A binder for this site on phosphoglycerate mutase from Candidatus Falkowbacteria has to cover exposed hydrocarbon, including valine, isoleucine and proline, that lies among charged side chains. Nonpolar groups must fit without crowding, while polar groups must repay the cost of shedding water. All structures and binding effects described here are computed, and none is measured.

The target sequence: MLNIYIVRHGQDEDNAKLILNGHRDKMLTALGRQQAKQLAQTLKKIKIDFAGFYVSPLKRAKETAAIIAQGLKLKPAKVLPNLIERDFGIMTGKPTSDIVILCAPRLIMTKEVNYFLNPYGAETFPQLLGRAKKVLAEIKRKHKSGNVLLVTHGDIGKMIFAAYYHLDWLPTIKMFYFKNSDALLLSSGLNPKQAYIAK

The starting binder, an 83-residue minibinder: SSKEKLNLEEAFEAMDAFAEAFEKKYGKKKGASKRFERALNKVYNYLKENPEAYGLSKEEVEKLKEKKEKLVKEFREKHKKND

A model of the two together, with the target as the first chain:
């Protein structure tokens, strides 16, 4: 059985300032590093032996992965380029408060966040889901069984979840909010609603 | 569910959110009511021309037109001293 653990990095400087990060490459905040340490402790308590450990190329994910590696005594994570966050195009670096004025009606409103759909230069969610499927195919080629840990981001992480459970992108982005330092377990023994790992 | 489409209520919520965001950013500026009407017409025209994105019937698109007209009237009355 192959089990895929997906974590979102700890809070970065853009998250703290409510700035749309995308491919911006800011560091974790002090809170973000604390979140990563707590996540490492959570993963340590479940006593998982990880056969694979992979990370997004962005600093915020790499810093989170390094803290996890130290806490779990793992070798450094291997970078997978396709674990990078959704490209936000022209929304990159803008305040989150600008999403509605700049993108309506081409957005999905949820309780926690508004998702823009197709601003110039941004990956669409169908494109992101396609990239998520490539991530899963690569992981499945490299690992026939065991536990694999992926350190990645909010939007790409949700699309990996959707790809794993064969879900459409729209219901998935409406289903839950994937917070900084949240962890999901993707397993054939779990349904989608059982994926969250309690802290 | 996994196959759920957007609906009229969600389209209304997008129009309300746009009106609120526009008012916060531009409501005190000269000519705000004309600019708001123009901008909200673009939002409405997108929905009218792409009803499948929100799962909308022709009858529901007419309700969006009424919603737009109401929002424009309310904005104009609230901000007429800035005209």
């Amino acid at each position: 059985m192959l089990n895929i653990y997906i974590v979102r990095h700890g809070q970065d400087e853009d998250n703290a300032k409510l700035i749309l990060n995308g491919h911006r490459d800011k560091m974790l905040t002090a809170l973000g590093r604390q979140q990563a340490k707590q996540l490492a402790q959570t993963l340590k308590k479940i006593k998982i032996d990880f056969a694979g450990f992979y990370v997004s190329p962005l600093k915020r994910a790499k810093e989170t992965a390094a803290i996890i590696a130290q806490g779990l005594k793992l070798k450094p994570a291997k970078v997978l380029p396709n674990l990078i966050e959704r490209d936000f195009g022209i929304m990159t670096g803008k305040p989150t408060s600008d999403i509605v004025i700049l993108c309506a009606p081409r957005l999905i409103m949820t309780k926690e966040v508004n998702y823009f759909l197709n601003p110039y230069g941004a990956e669409t969610f169908p494109q992101l889901l396609g990239r998520a499927k490539k991530v899963l195919a690569e992981i499945k080629r490299k690992h026939k069984s065991g536990n694999v840990l992926l350190v990645t981001h909010g939007d790409i992480g949700k699309m990996i979840f959707a790809a794993y459970y064969h879900l459409d992108w729209l219901p998935t982005i409406k289903m839950f909010y994937f917070k900084n330092s949240d962890a999901l377990l993707l397993s054939s023994g779990l349904n989608p609603k059982q994926a969250y790992i309690a802290k | 569910s996994s196959k759920e489409k957007l609906n009229l209520e969600e389209a209304f919520e997008a129009m309300d959110a746009f009106a609120e965001a526009f008012e916060k950013k531009y409501g005190k500026k000269k000519g705000a009511s004309k600019r708001f009407e123009r901008a909200l017409n673009k939002v409405y025209n997108y929905l009218k021309e792409n009803p499948e994105a929100y799962g909308l019937s022709k009858e529901e698109v007419e309700k969006l037109k009424e919603k737009k007209e109401k929002l424009v009237k309310e904005f104009r009355e609230k901000h007429k001293k800035n005209d």

Every replacement is in the binder. Each variant is built on the running best, initially the starting design, and compared with it.

Q: The binder's Asn7, in the opening loop, has no steady target contact. Is the Asn7Phe variant predicted to lose affinity?

A: Yes, affinity is lost in the model. Phe7 finds no steady partner either, although the binder's Leu6 now reaches the target's Leu117. The contacts do not explain the loss.

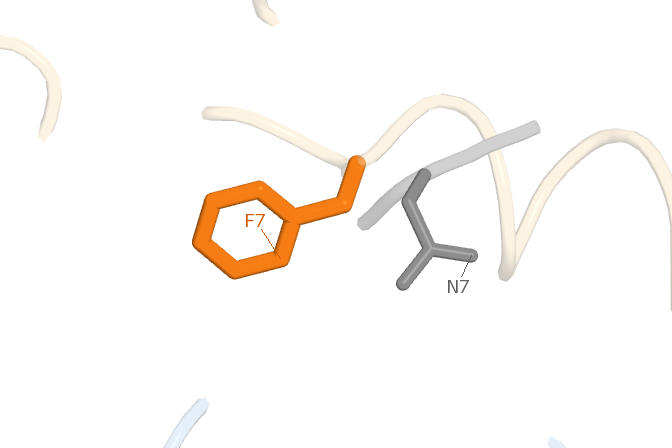
Asn7Phe, with no target residue near enough to draw; in close-ups the old side chain is gray, the new one orange and target residues blue. Here and below, any dashes link polar atoms that lie close in one sampled model; a bond that most other predictions lack is treated as absent in the text.

Q: In helix 1, Ala14 grazes the target's Ala104 and Met109, and Tyr26 rests on its Ile101; in helix 2, Val43 meets its Pro105. Do Ala14Thr, Tyr26Phe and Val43Thr together weaken or strengthen predicted binding?

A: They weaken it. Thr14 lies against the target's Ala104, Pro105 and Leu107, while the other replacements keep their partners. Threonine hydroxyls may suit this nonpolar surface poorly, but no single replacement can be blamed.

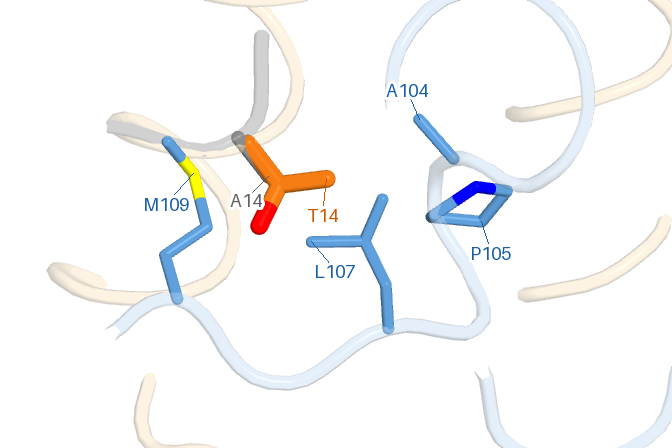
Ala14Thr beside the target's Ala104, Pro105, Leu107 and Met109.

Q: Ala17, in helix 1, sits against the target's Met109. Tell me whether Ala17Ile leaves modelled binding better or worse than the running best.

A: Far worse. The variant has no reliable placement on the target. Branched isoleucine probably needs more room than this spot offers.

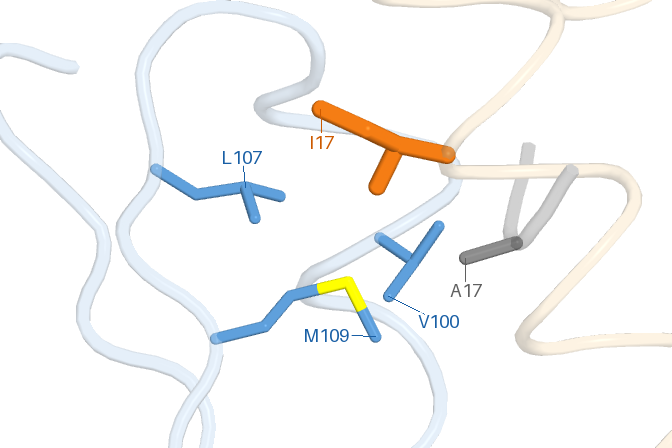
Ala17Ile with the target's Val100, Leu107 and Met109.

Q: Glu10, in helix 1, forms a salt bridge with the target's Lys174. Would Glu10Ser be expected to hurt the binder's grip?

A: No, it would improve it greatly, and this variant becomes the running best. Ser10 has no steady target contact, while the binder's Tyr54 settles against the target's Pro105. Exposed salt bridges often contribute little, and the shorter side chain may let the binder seat better.

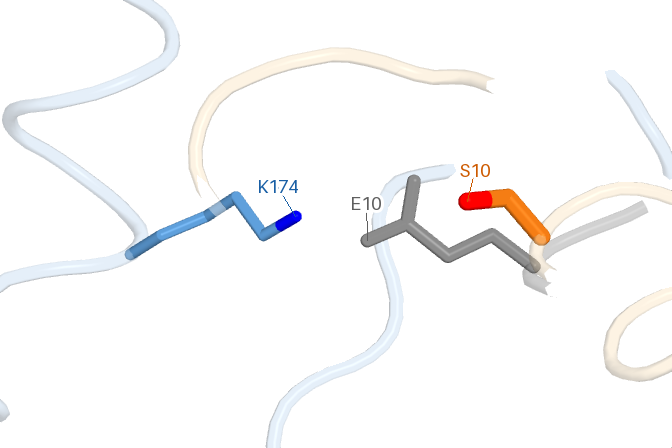
Glu10Ser and the target's Lys174.

Q: Lys34, in helix 2, has no lasting contact with the target. Does the Lys34Glu variant lose predicted affinity?

A: No, affinity is about the same in the model. Glu34 also stays clear of the target, which probably makes the charge reversal harmless. The running best keeps lysine.

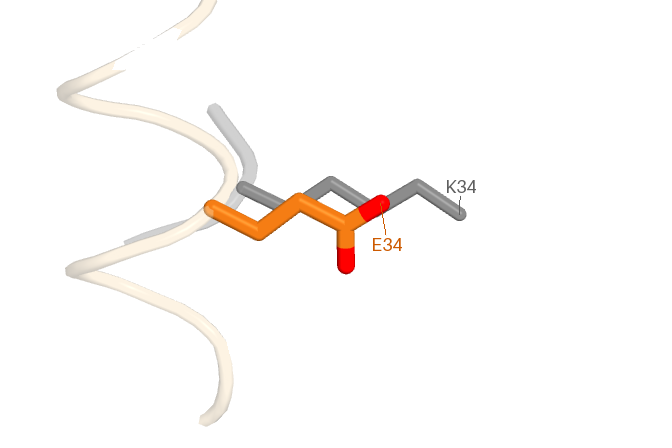
Lys34Glu, with no target residue close enough to show.

Q: With Ser10 in place, the binder's Asn7 still lacks a steady partner. Does Asn7Phe now weaken or strengthen computed binding?

A: It weakens it sharply. Phe7 reaches the target's Ile108, Trp169 and Leu170, but the binder shifts. Its Leu6 trades the target's Ile108 for Leu170 and Lys174, and its Tyr54 stops packing against the target's Pro105. Phenylalanine fares poorly here with or without contacts of its own, so the cause remains uncertain.

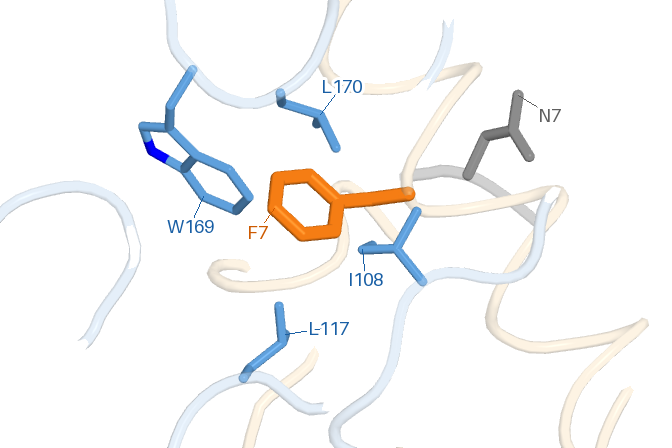
Asn7Phe near the target's Ile108, Leu117, Trp169 and Leu170, with the old binder laid onto the new pose.

Q: Tyr46, in helix 2, leans on the target's Pro105 and Arg106. Is predicted binding better or worse with Tyr46Asp?

A: Worse. Asp46 still touches the target's Pro105 and forms a salt bridge with its Arg106, and the binder's Val43 gains the target's Ala104. The charge pair apparently cannot make up for the ring's broad surface in this design.

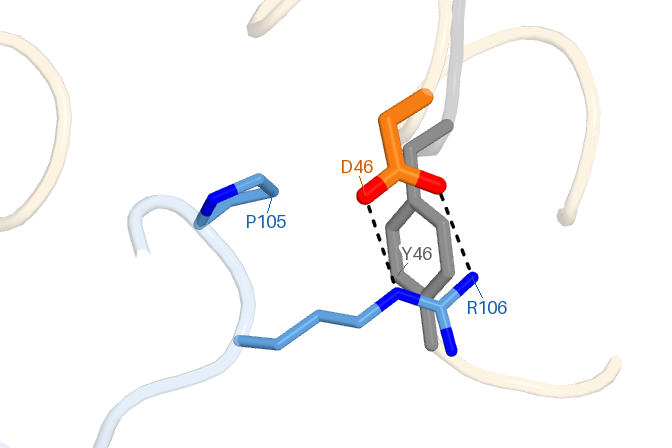
Tyr46Asp beside the target's Pro105 and Arg106.

Q: In helix 1, Phe18 covers the target's Ile101 and Ala104, and Phe22 brushes its Ile101; Tyr46 lies on its Pro105 and Arg106. Would Phe18Trp, Phe22Trp and Tyr46Phe together hurt the modelled grip?

A: Yes, severely, leaving no trustworthy pose. The larger tryptophan rings may crowd the interface or the binder's own core, though the replacements' effects cannot be separated.

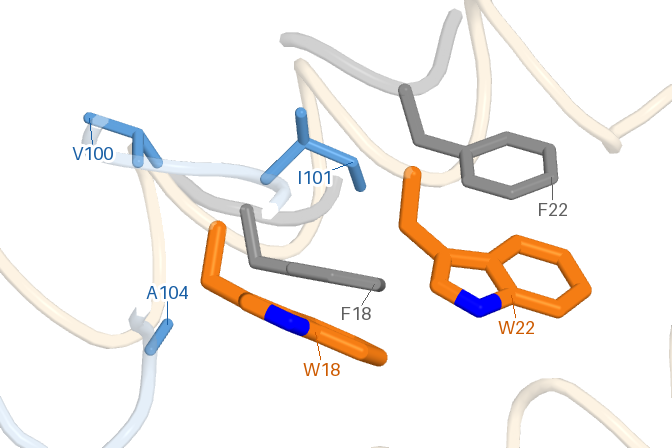
Phe18Trp and Phe22Trp with the target's Val100, Ile101 and Ala104.

Q: Ala14 now touches the target's Pro105, Lys42 in helix 2 has no steady partner, and Tyr46 meets the target's Pro105 and Arg106. Does the variant with Ala14Leu, Lys42Arg and Tyr46Asp lose predicted affinity?

A: No, it gains affinity in the model, and all three replacements enter the running best. Leu14 and Asp46 touch the target's Pro105, Asp46 pairs with its Arg106, and Arg42 stays free. The pose shifts, bringing Phe18 onto the target's Val100 and Val43 onto its Ala104. Leu6 leaves the target's Ile108, and Tyr54 loses its hydrogen bond to the backbone of the target's Pro105. Since Tyr46Asp alone was unfavorable, the gain seems to need one or both companions, perhaps through leucine's added nonpolar bulk.

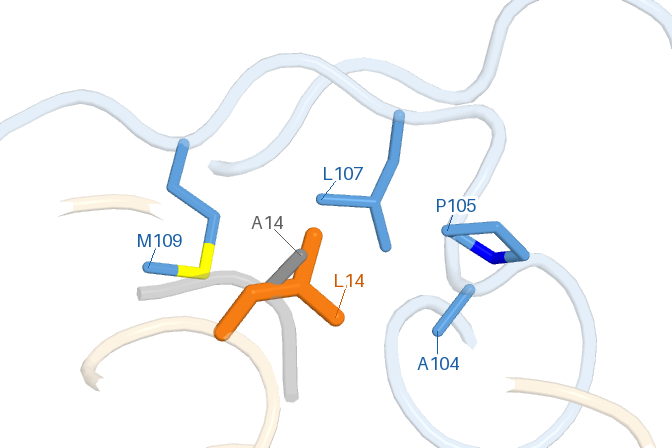
Ala14Leu among the target's Ala104, Pro105, Leu107 and Met109.

Q: Phe18 now lies across the target's Val100 and Ile101. Does Phe18Tyr weaken or strengthen predicted binding?

A: It weakens it. Tyr18 keeps those partners and adds the target's Ala104, and Tyr54 hydrogen-bonds to the target's Arg106, but Tyr26 comes off its Ile101. The added hydroxyl probably fits this hydrocarbon patch poorly.

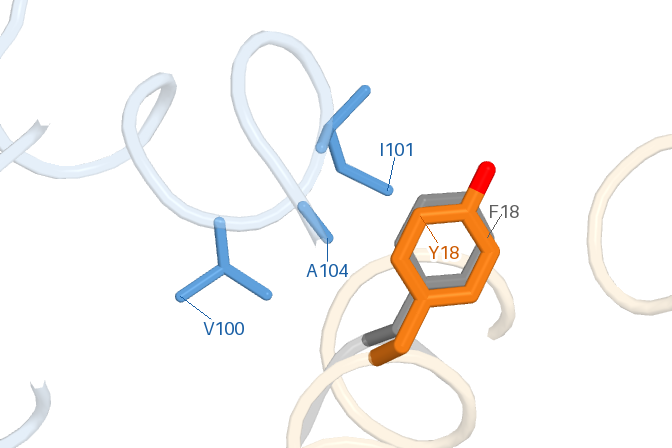
Phe18Tyr against the target's Val100, Ile101 and Ala104.

Q: Lys3, in the opening loop, sits near the target's like-charged Arg106; Glu13, in helix 1, skims its Met109; Leu47, in helix 2, contacts its Pro105. Tell me whether Lys3Leu, Glu13Arg and Leu47Val leave computed binding better or worse.

A: Neither; binding looks about equal, so none is kept. Leu3 has no steady contact, while Arg13 and Val47 retain the old partners. Any relief of charge repulsion may be small or offset by the other replacements.

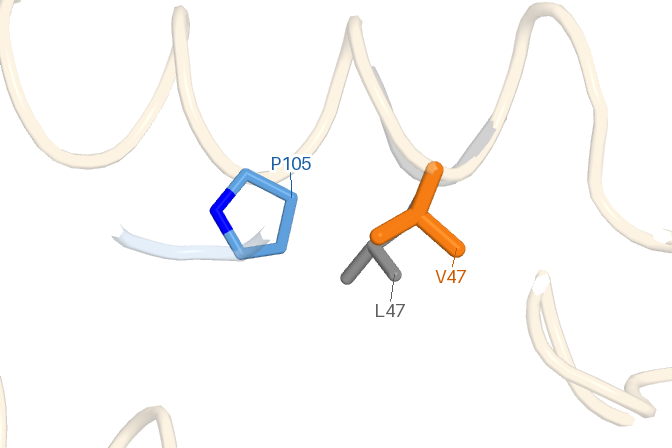
Leu47Val and the target's Pro105.

Q: Glu4, in the opening loop, rests against the target's Ile108. Would Glu4Met hurt the predicted grip?

A: No, binding should hold steady. Met4 touches the target's Ile108 and Leu117, but extra contact from a presumably flexible loop may be worth little. Glu4 stays.

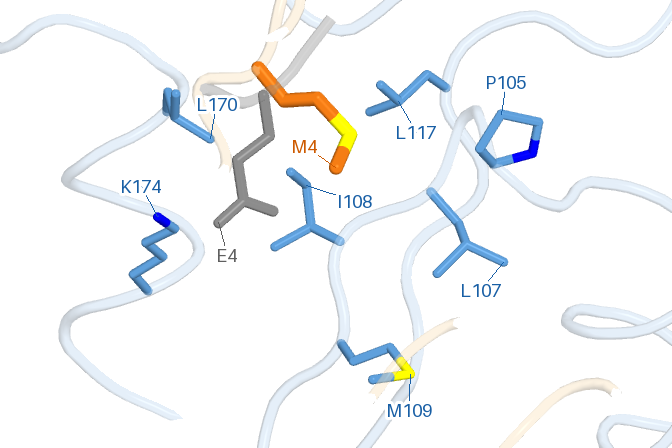
Glu4Met with the target's Pro105, Leu107, Ile108, Met109, Leu117, Leu170 and Lys174.

Q: The binder's Leu14 sits on the target's Pro105. Is the Leu14Phe variant expected to lose affinity?

A: Yes, the predicted loss is large. Phe14 touches the target's Ala104, Pro105, Leu107 and Met109. Despite this wider reach, the rigid ring probably overfills a space that accommodates leucine.

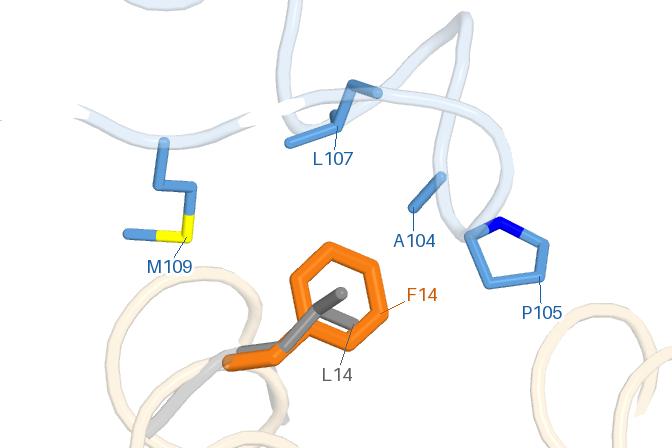
Leu14Phe among the target's Ala104, Pro105, Leu107 and Met109.

Q: Phe18 covers the target's Val100 and Ile101. Does Phe18Glu weaken or strengthen modelled binding?

A: It weakens it drastically, and no dependable pose emerges. Glutamate removes the ring and would put a charge against hydrocarbon, a likely double penalty.

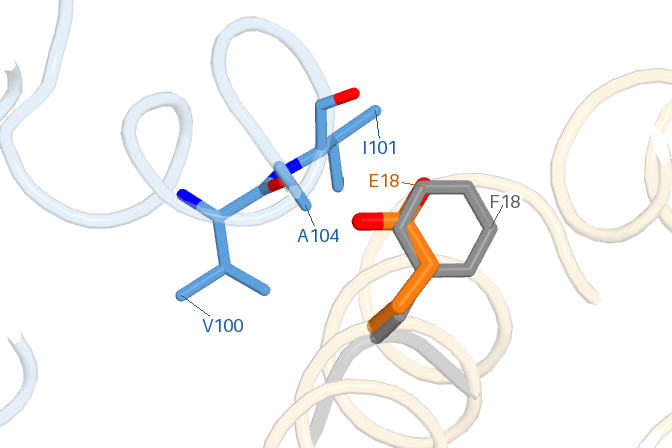
Phe18Glu near the target's Val100, Ile101 and Ala104, with the variant laid onto the earlier design's pose.

Q: Tyr54, in a loop after helix 2, lies against the target's Pro105. Does Tyr54Glu leave predicted binding better or worse than the running best?

A: Worse. Glu54 makes no steady target contact. Aromatic rings pair well with proline, and losing that packing plausibly accounts for the decline.

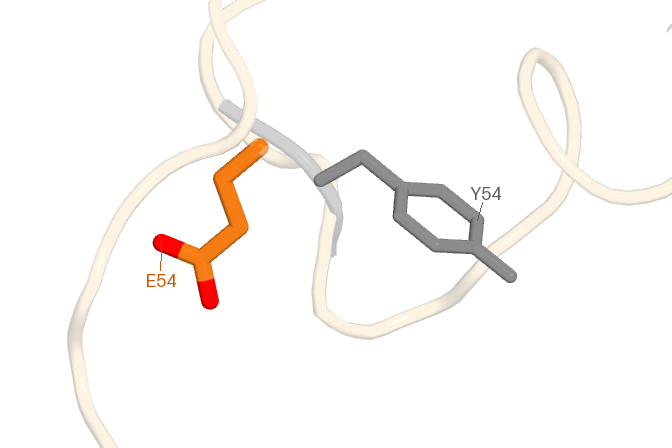
Tyr54Glu, with the old binder laid onto the new pose and no target residue near enough to draw.

Q: Ser2, at the binder's N-terminal end, only brushes the target's Trp169. Would Ser2Gly be expected to hurt the grip?

A: No, it would improve it, and Gly2 joins the running best. Gly2 lightly touches the target's Arg106, Leu117 and Asn118, and the binder's Ser1 gains a backbone hydrogen bond to the target's Asn118. Glycine's flexibility may let the chain end turn into place.

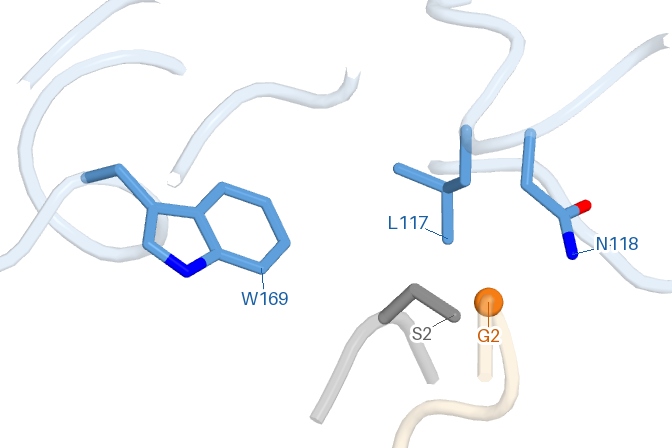
Ser2Gly with the target's Leu117, Asn118 and Trp169.

Q: Phe18 still rests on the target's Val100 and Ile101. Does the variant with Phe18Trp alone lose predicted affinity?

A: Yes, affinity falls in the model. Trp18 keeps both partners and hydrogen-bonds to the backbone of the target's Ile101. However, Ser1 loses its bond to the target's Asn118, and Glu4 leaves the target's Trp169 while pairing with its Lys174. As with tyrosine and glutamate, the size or polarity probably matches this patch less well than phenylalanine's does.

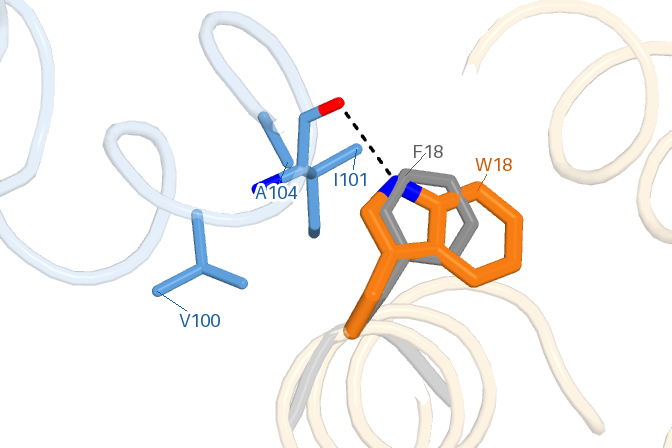
Phe18Trp against the target's Val100, Ile101 and Ala104.

The best design overall carries Ser2Gly, Glu10Ser, Ala14Leu, Lys42Arg and Tyr46Asp. It is predicted to bind far better than the start, with a confidently modelled interface.

Its sequence: SGKEKLNLESAFELMDAFAEAFEKKYGKKKGASKRFERALNRVYNDLKENPEAYGLSKEEVEKLKEKKEKLVKEFREKHKKND

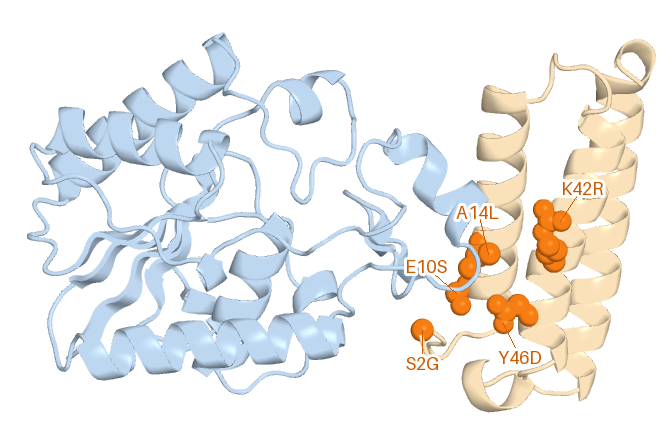
The whole final complex, with the target pale blue, the binder pale orange and side chains that differ from the start as orange spheres.

The predictions favor closely fitted nonpolar cover of two target patches. Its Val100 and Ile101 take the binder's Phe18 and Ala21, with Tyr26 and Lys25 also on Ile101 and Lys25 paired with the target's Asp98. Its Pro105 is surrounded by the binder's Leu14, Val43, Asp46, Leu47 and Tyr54.

In the binder, the models prefer phenylalanine at 18, small alanine at 17 facing the target's Met109, tyrosine over glutamate at 54, serine over glutamate at 10, and flexible glycine at 2. Leucine at 14 and aspartate at 46, the latter paired with the target's Arg106, are supported as a package with Arg42. The predictions argue against phenylalanine at 7 or 14, branched bulk at 17, and larger or more polar side chains at 18. An added salt bridge or a wider contact does not by itself signal better predicted binding here.